UreF is an accessory protein that helps bacterial urease mature, and the target here is a version, possibly a single domain, from the Bacillaceae. The site is a mostly helical surface where leucines and tyrosines mix with polar and charged side chains.

Target sequence: MKSGKDVLKILHVQLDTMKNSDVIFLKEAFYAMKNNEVEALRHLDQYYTAFKLEEELAIASTKTGRSLLTGIIPLYTGKTLEALTHLKKLKISHYPVIYGAITSILDLSLEDAVYTYLYSSLSNLVYVSSRIIPLGQVESQKVLASIRDGMLNQPFDYESLTLNDISSFTPGLQLASLKHETLFSRLCMS

The binder is a 64-residue, three-helix miniprotein that starts as: MSEAEKAKELVKKRIKDKKISFEEIAPSIQLYVAINPKKKSGGSVKELLKRQEELEEEILKLAE

Co-folded model of the target and the binder:
Amino acid sequence: MKSGKDVLKILHVQLDTMKNSDVIFLKEAFYAMKNNEVEALRHLDQYYTAFKLEEELAIASTKTGRSLLTGIIPLYTGKTLEALTHLKKLKISHYPVIYGAITSILDLSLEDAVYTYLYSSLSNLVYVSSRIIPLGQVESQKVLASIRDGMLNQPFDYESLTLNDISSFTPGLQLASLKHETLFSRLCMS
Amino acid sequence: MSEAEKAKELVKKRIKDKKISFEEIAPSIQLYVAINPKKKSGGSVKELLKRQEELEEEILKLAE
């Protein structure tokens, strides 16, 4: 990978992957938490573990989710703190599942939760990639602006997707996504 | 002082005191964006993501 165009290609593949995987888990967790369906959250977390093919990817996801929850708890008091503390006791930890549950507790719209999740994941990939492929500040900003505008300009109907849609990936797209997902996770683990 | 403003100050203090890496900052950025009171006034997702981008830049300066 030697240019901003190469990084942007990876971001587009990763975005498509997350739209058909992580976002579905995030949405299901968001509604499960809103409806106080604790066992549904546990099943989502277990299913995400089975969905990840490599142990390293599952470990990275759980570390990220635990770090998020541990990091935000000191910021809150009252009923919000009680809900976050209860969530922590459930010992669910995968990042998209935890993110959906937390954003539900914080009373975000699902749209805000989905788009902030996607942008954060991609911006982190750009910054981690810049430690391996030297991108200038201007080039990095252009790459991030391009992916942000692309996300906003293409309609994405996350409300219609369910866990059944995860198994509907095309073989070619699924293979490319597995290769880039592995790279992304190894970059984020560092 | 609103809960959003309290959370913003705690996020900034945590970042300054701990010299947090970007990977540790990302949850704080998402949280700050989420509690911004202007989202209730009908702010678009585009405006939300621009505020997130601005906060990420500010936090990267602190993390060095």

All structures and binding effects here are computed, and none is measured. Each round edits the current lead, initially the starting design, and is compared with it.

## Round 1: A26L + L31K

The starting design has no reliable pose, so neither Ala26 nor Leu31, both in binder helix 2, has a known partner. What does A26L + L31K do?

Prediction: The pair is predicted to impair binding and is dropped. The model still cannot place the binder reliably, so contacts offer no explanation.

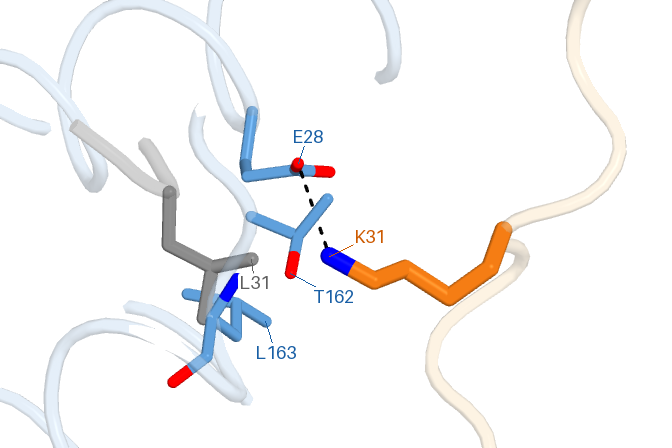
L31K near the target's Glu28, Thr162 and Leu163, with the old binder laid onto the new pose (old side chain gray, new orange, target blue). Only one of the repeated predictions is pictured each time, with dashes for its possible hydrogen bonds; the description keeps to bonds found in a majority of the models.

## Round 2: Q52M + E53Q

Binder Gln52 and Glu53 sit in helix 3, also without known partners. How does Q52M + E53Q fare?

Prediction: These edits are predicted to improve binding, giving a new lead with a defined pose. Met52 lies against the target's Thr116 and Tyr119, while Gln53 touches Tyr119 and hydrogen-bonds to Gln141 and Arg148. A flexible hydrophobic chain beside an amide that both donates and accepts hydrogen bonds plausibly suits this mixed patch.

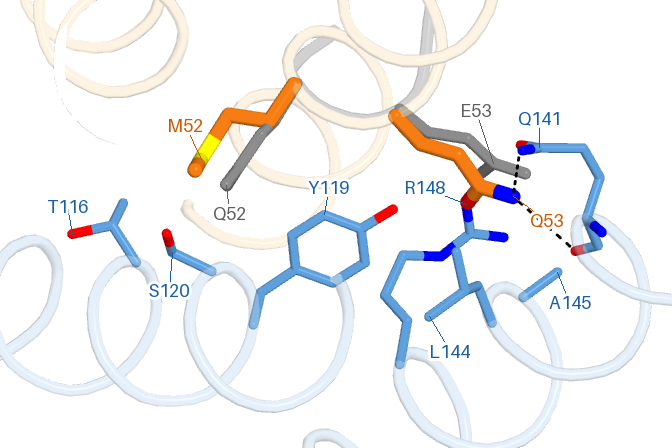
Q52M + E53Q among the target's Thr116, Tyr119, Gln141 and Arg148.

## Round 3: Q30D + L31A

In helix 2, Gln30 hydrogen-bonds to the target's Ser120, and Leu31 meets its Ile72, Tyr99 and Thr103. What follows from Q30D + L31A?

Prediction: Modelled binding is about unchanged, and the lead stays. Asp30 keeps the Ser120 bond, Ala31 touches the target's Leu68 instead, and binder Pro27 reaches Thr64. The new contacts may offset the lost ones.

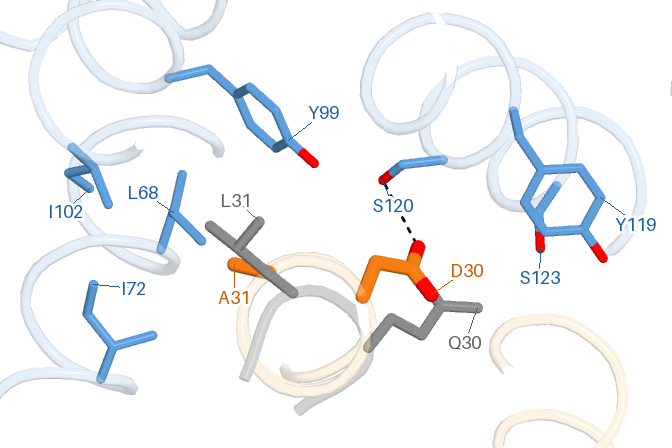
Q30D + L31A near the target's Leu68, Ile72, Tyr99 and Ser120.

## Round 4: R14K + L49E + L60Q

Arg14 in helix 1 grazes the target's Gly71 and Pro74. In helix 3, Leu49 nestles among the target's Tyr115, Thr116, Tyr119, Arg148 and Leu152, and Leu60 meets Tyr127. What about R14K + L49E + L60Q?

Prediction: The trio is predicted to impair binding severely and is discarded. No reliable pose remains. Burying a charge at position 49 is the likeliest cause, though no edit is isolated.

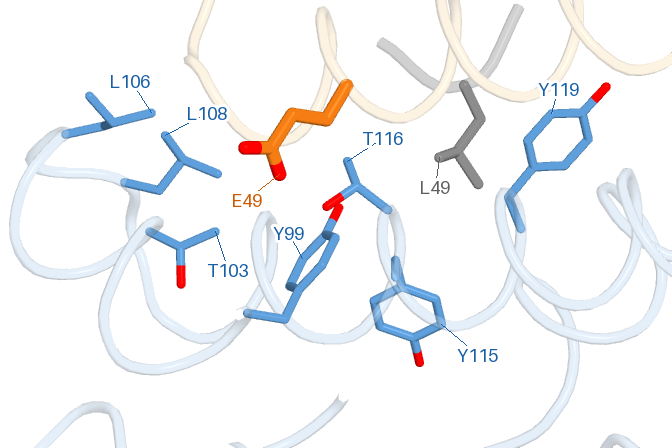
L49E near the target's Tyr115, Thr116 and Tyr119, with the variant laid onto the earlier pose.

## Round 5: R14L + F22A

Binder Arg14 skims the target's Gly71 and Pro74, while Phe22 in helix 2 rests on its Tyr127. Does R14L + F22A matter?

Prediction: Computed binding holds about level, so neither edit is kept. Leu14 makes only glancing contact and Ala22 nothing steady. Gains elsewhere, including a salt bridge from binder Glu24 to target Lys63, may compensate for the missing ring.

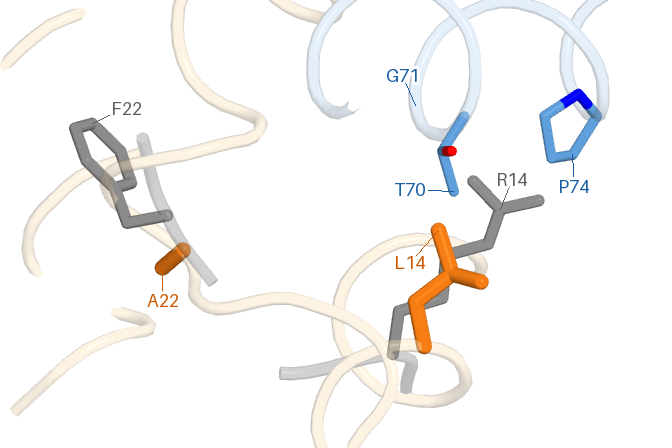
R14L + F22A with the target's Thr70, Gly71 and Pro74, the old binder laid onto the new pose.

## Round 6: I20M + E23Q + E56Y

Ile20, in a binder loop, has no steady partner. Glu23 in helix 2 pairs with the target's Arg131, and Glu56 in helix 3 hydrogen-bonds to its Tyr119 and Ser123. What comes of I20M + E23Q + E56Y?

Prediction: Together they are predicted to improve binding and enter the lead. On the target, Met20 reaches Ser67 and Gly71, Gln23 meets Asn124 and Tyr127, and Tyr56 covers Ser123, Tyr127 and Leu144. The added packing seems to outweigh the lost polar bonds.

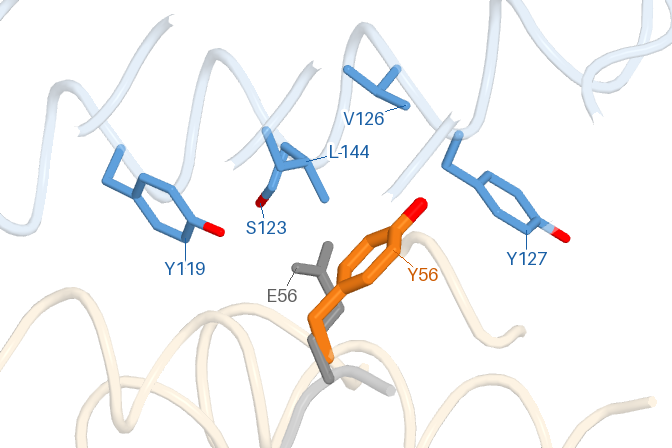
E56Y beside the target's Ser123, Tyr127 and Leu144.

## Round 7: S28A

Ser28 in helix 2 hydrogen-bonds to the backbone of the target's Leu68 and sits against Gly71 and Ile72. What happens with S28A?

Prediction: Predicted binding is essentially the same, and serine stays. Alanine loses the hydrogen bond but still meets Gly71 and Ile72, which may be enough in this design.

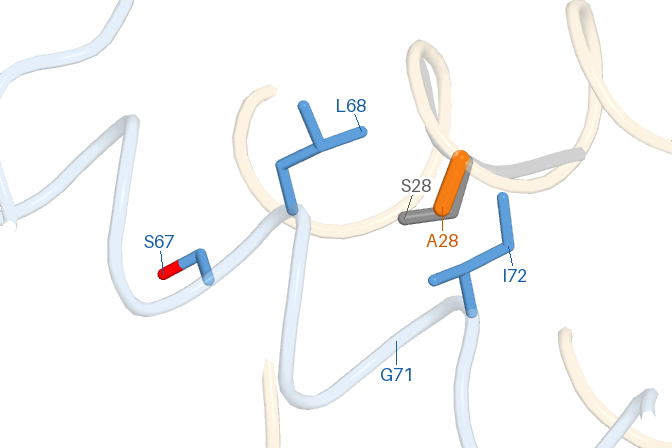
S28A with the target's Leu68, Gly71 and Ile72.

## Round 8: F22L + E24L + Y32W

Along helix 2, Phe22 touches the target's Tyr127, Glu24 its Lys63 and Ser67, and Tyr32 its Leu75 and Tyr76. How does F22L + E24L + Y32W compare?

Prediction: This set is predicted to impair binding and is left behind. Leu22 and Trp32 keep the same partners, while Leu24 holds Ser67 but loses Lys63. Removing an acid beside that lysine could be costly, but the contacts do not settle it.

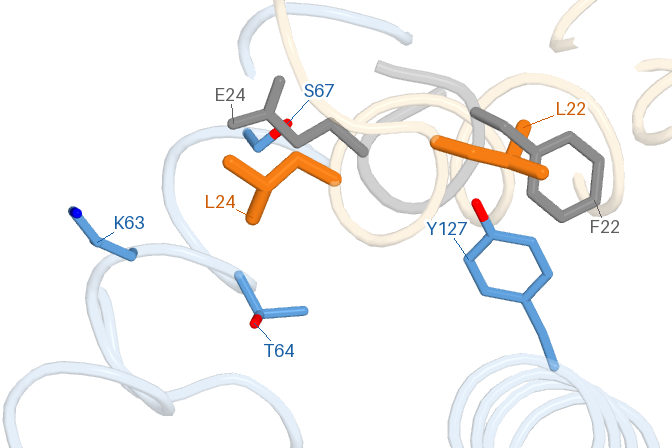
F22L + E24L near the target's Lys63, Ser67 and Tyr127.

## Round 9: K8R + L10H + N36E

Lys8 in helix 1 and Asn36 in helix 2 lack steady partners, while Leu10 lies on the target's Pro74 and Leu75. What is the effect of K8R + L10H + N36E?

Prediction: The combination is predicted to improve binding and becomes the lead. Arg8 remains unengaged, His10 keeps leucine's partners, and Glu36 touches and hydrogen-bonds to the target's Tyr76. Glutamate's longer reach is a plausible contributor.

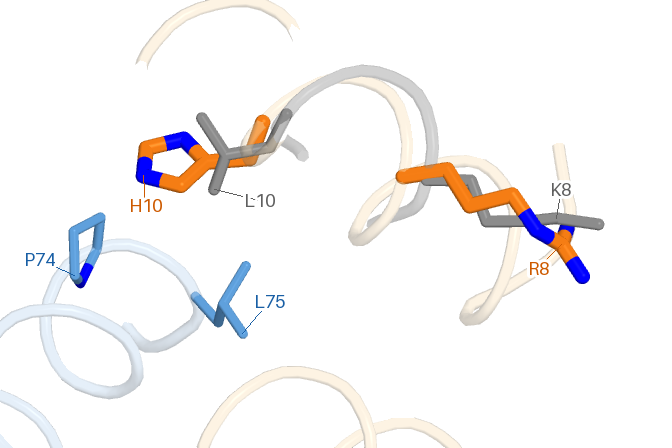
K8R + L10H near the target's Pro74 and Leu75.

## Round 10: K46R + K50E + L60K

In helix 3, Lys46 touches the target's Leu152, Lys50 its Arg148, and Leu60 its Tyr127. Where does K46R + K50E + L60K take the design?

Prediction: All three carry forward, as the set is predicted to improve binding. Each keeps its partner, and Arg46 adds a salt bridge to the target's Asp149, despite nearing the positive Arg148. Glu50 replaces a positive charge beside that arginine, so better charge matching may help. Binder Lys6 and Ala7 also reach target Leu75.

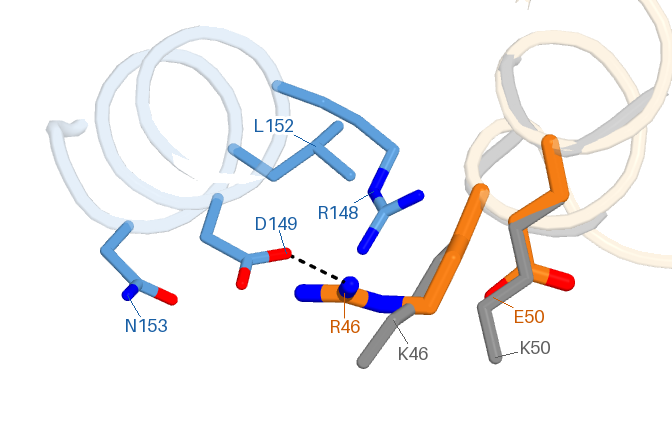
K46R + K50E beside the target's Arg148, Asp149 and Leu152.

## Round 11: Q30L + I35W + K39Y

In helix 2, Gln30 hydrogen-bonds to the target's Ser120 and Ser123, Ile35 meets Leu106 and Leu108, and Lys39 bonds to the Leu106 backbone. What does Q30L + I35W + K39Y bring?

Prediction: It is predicted to impair binding sharply, and the lead stands. Leu30 touches the target's Thr116 and Ser120 without hydrogen bonds, Trp35 shifts to Tyr76, and Tyr39 only brushes Asp112. Binder Lys6 and His10 lose backbone bonds too. Lost polar anchors and excess bulk may both contribute.

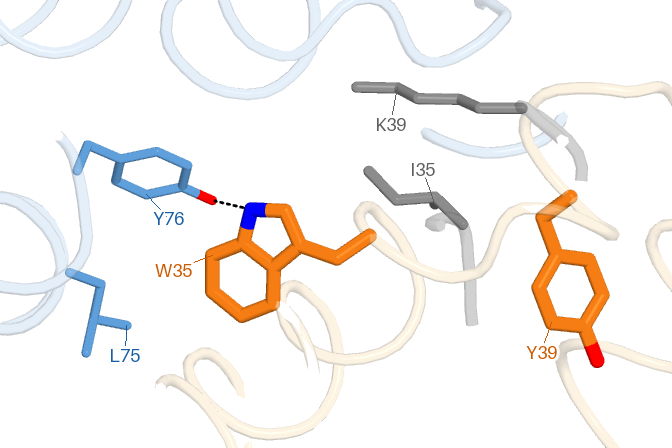
I35W + K39Y near the target's Leu75 and Tyr76, with the old binder laid onto the new pose.

## Round 12: S28A

Binder Ser28 now fits against the target's Leu68, Gly71 and Ile72. How does S28A fare in this lead?

Prediction: Here it is predicted to impair binding and is not kept. Ala28 touches only Gly71, and binder Lys6 and His10 lose their bonds to the target's Leu75 and Pro74 backbone. In round 7 alanine also held Ile72, so its cost seems to depend on the surrounding fit.

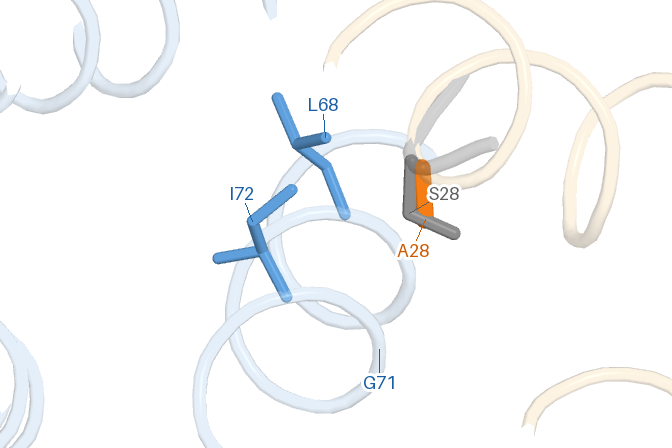
S28A against the target's Leu68, Gly71 and Ile72.

## Round 13: Q23W + Y32S + L48D

Binder Gln23 hydrogen-bonds to the target's Thr64 and touches Asn124. Tyr32 covers the target's Leu75 and Tyr76, and Leu48 in helix 3 meets its Asp112 and Thr116. What about Q23W + Y32S + L48D?

Prediction: The variant is predicted to impair binding and is set aside. Trp23 lies on the target's Lys63 and Thr64 without the hydrogen bond, Ser32 hardly reaches Leu75, and Asp48 puts an acid beside Asp112. Any of these could hurt, and helix 1 again loses contacts.

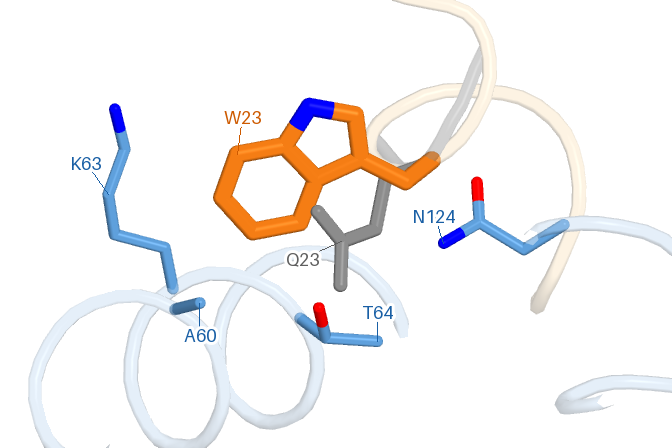
Q23W near the target's Lys63, Thr64 and Asn124.

## Round 14: R46F + L49A + E50D

Binder Arg46 pairs with the target's Asp149, Leu49 fills the hollow by its Tyr115 and Tyr119, and Glu50 leans on Arg148. What results from R46F + L49A + E50D?

Prediction: These edits are predicted to impair binding heavily, so none survives. Phe46 touches the target's Arg148 and Leu152 but forfeits the salt bridge, while Asp50 gains one with Arg148. Ala49 retains only Arg148. As in round 4, losing leucine's packing is a suspect, though unproven.

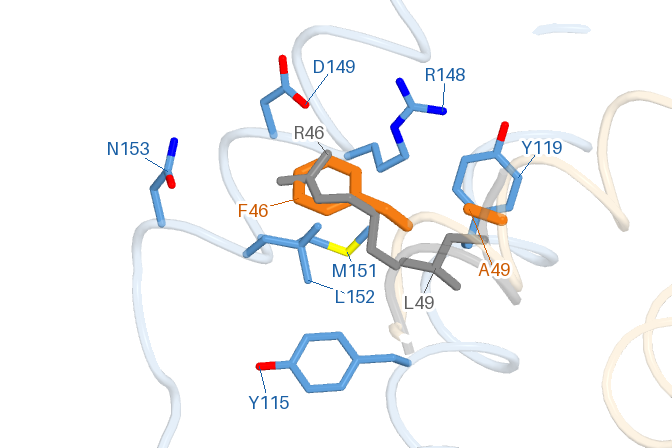
R46F + L49A among the target's Tyr115, Tyr119, Arg148, Asp149 and Leu152.

## Round 15: R14L

Binder Arg14 now hydrogen-bonds to the backbone of the target's Ser67 and touches Gly71. What does R14L do alone?

Prediction: It is predicted to improve binding and joins the lead. Leu14 keeps Gly71, binder His10 moves its backbone bond from target Pro74 to Gly71, and binder Met20 gains Ser67. A compact hydrophobic chain may seat better over glycine. The neutral round 5 used an earlier lead and included F22A, either of which could explain the difference.

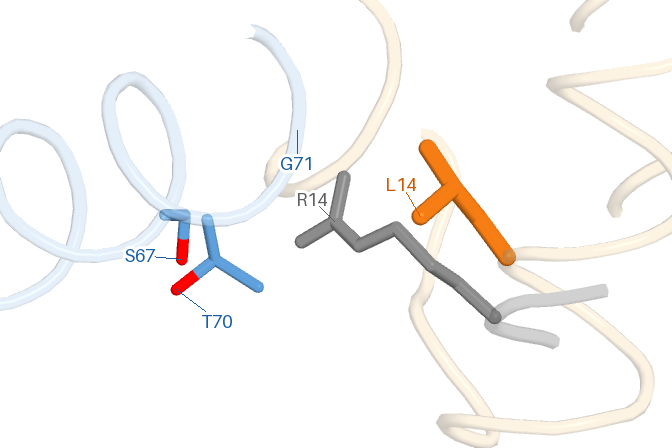
R14L over the target's Ser67, Thr70 and Gly71.

## Round 16: A26I + I35V + V45T

Binder Ala26 has no steady partner, Ile35 touches the target's Leu106 and Leu108, and Val45 in helix 3 meets its Glu111 and Tyr115. Does A26I + I35V + V45T shift anything?

Prediction: Expected binding barely moves, and the lead is retained. Ile26 stays unengaged, Val35 keeps Leu108, and Thr45 trades Glu111 for a hydrogen bond to the target's Asp112. These look like even exchanges.

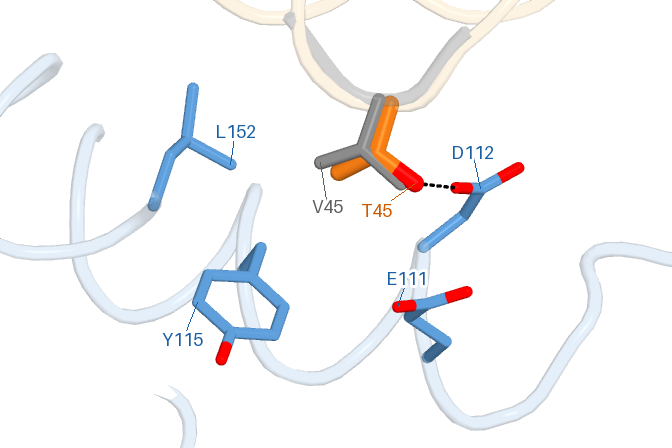
V45T near the target's Glu111, Asp112 and Tyr115.

## Round 17: V45T

Binder Val45 rests against the target's Glu111 and Tyr115. What does V45T do by itself?

Prediction: Modelled binding is about equal, so valine remains. Similarly shaped threonine keeps Tyr115 and bonds to the target's Asp112, perhaps just repaying the cost of taking its hydroxyl out of water.

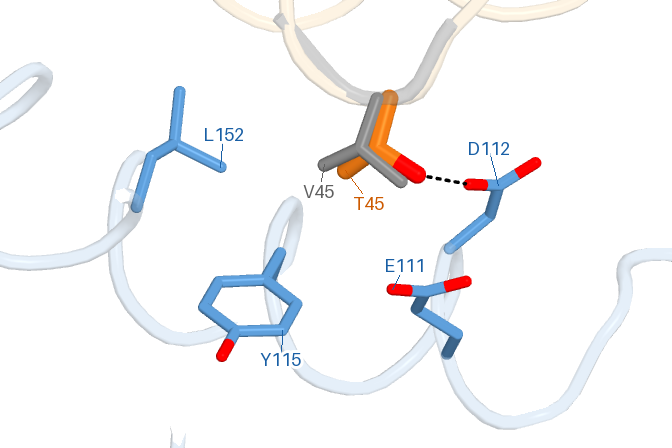
V45T alone, beside the target's Glu111, Asp112 and Tyr115.

## Round 18: I35V

Binder Ile35 spans the target's Leu106 and Leu108. What does I35V do by itself?

Prediction: Binding is predicted to stay much the same, and isoleucine is kept. Val35 holds only Leu108, but binder Leu31 picks up Leu106, apparently covering for the missing methyl group.

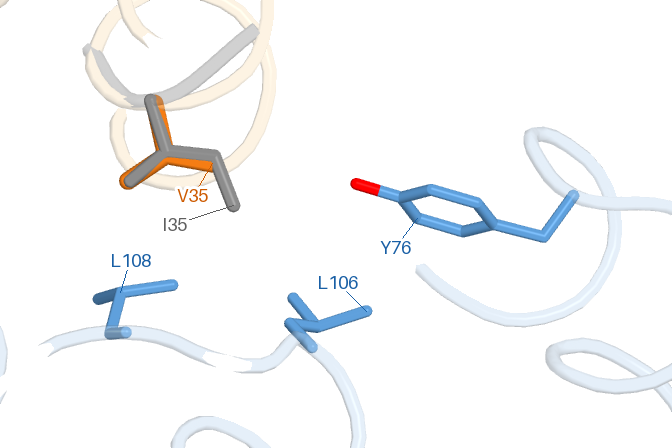
I35V near the target's Tyr76, Leu106 and Leu108.

## What this target wants

The best design comes from round 15 and carries the edits of rounds 2, 6, 9, 10 and 15. It has a confidently modelled interface and is predicted to bind far better than the start.

Final sequence: MSEAEKAREHVKKLIKDKKMSFQEIAPSIQLYVAIEPKKKSGGSVRELLERMQELYEEIKKLAE

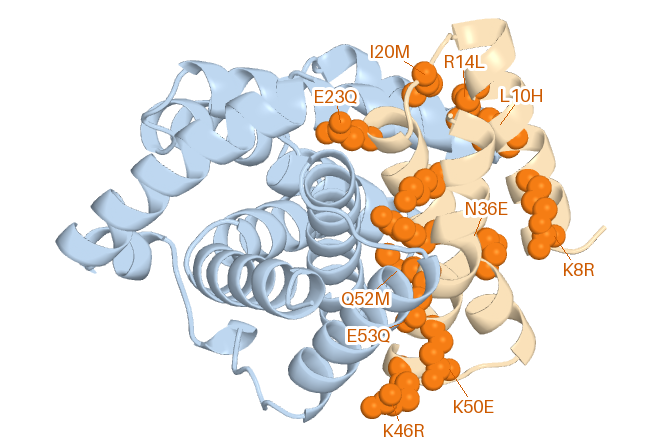
The final complex, with the target pale blue, the binder pale orange and side chains that differ from the start as orange spheres.

Most edits came in groups, so individual preferences are largely inferred. On helix 3, the predictions favor hydrophobic Leu49 and Met52 against the target's Thr116 and Tyr119, an amide at 53 for its Gln141 and Arg148, and aromatic Tyr56 by its Tyr127 and Leu144. They also favor Arg46 facing the target's Asp149 and Glu50 beside its Arg148.

On helix 2, they favor serine at 28, a hydrogen-bonding side chain at 30, and Tyr32 and Glu36 by the target's Tyr76. On helix 1, His10 and Leu14 suit the stretch from the target's Gly71 to Leu75. Valine at 35 and threonine at 45 are tolerated without predicted gain.

The changes to avoid are those seen in designs with weaker predicted binding: charging or shrinking Leu49, placing an acid at 48 beside the target's Asp112, shrinking Tyr32, and combining bulky rings at 35 and 39 with the loss of Gln30's hydrogen bonds.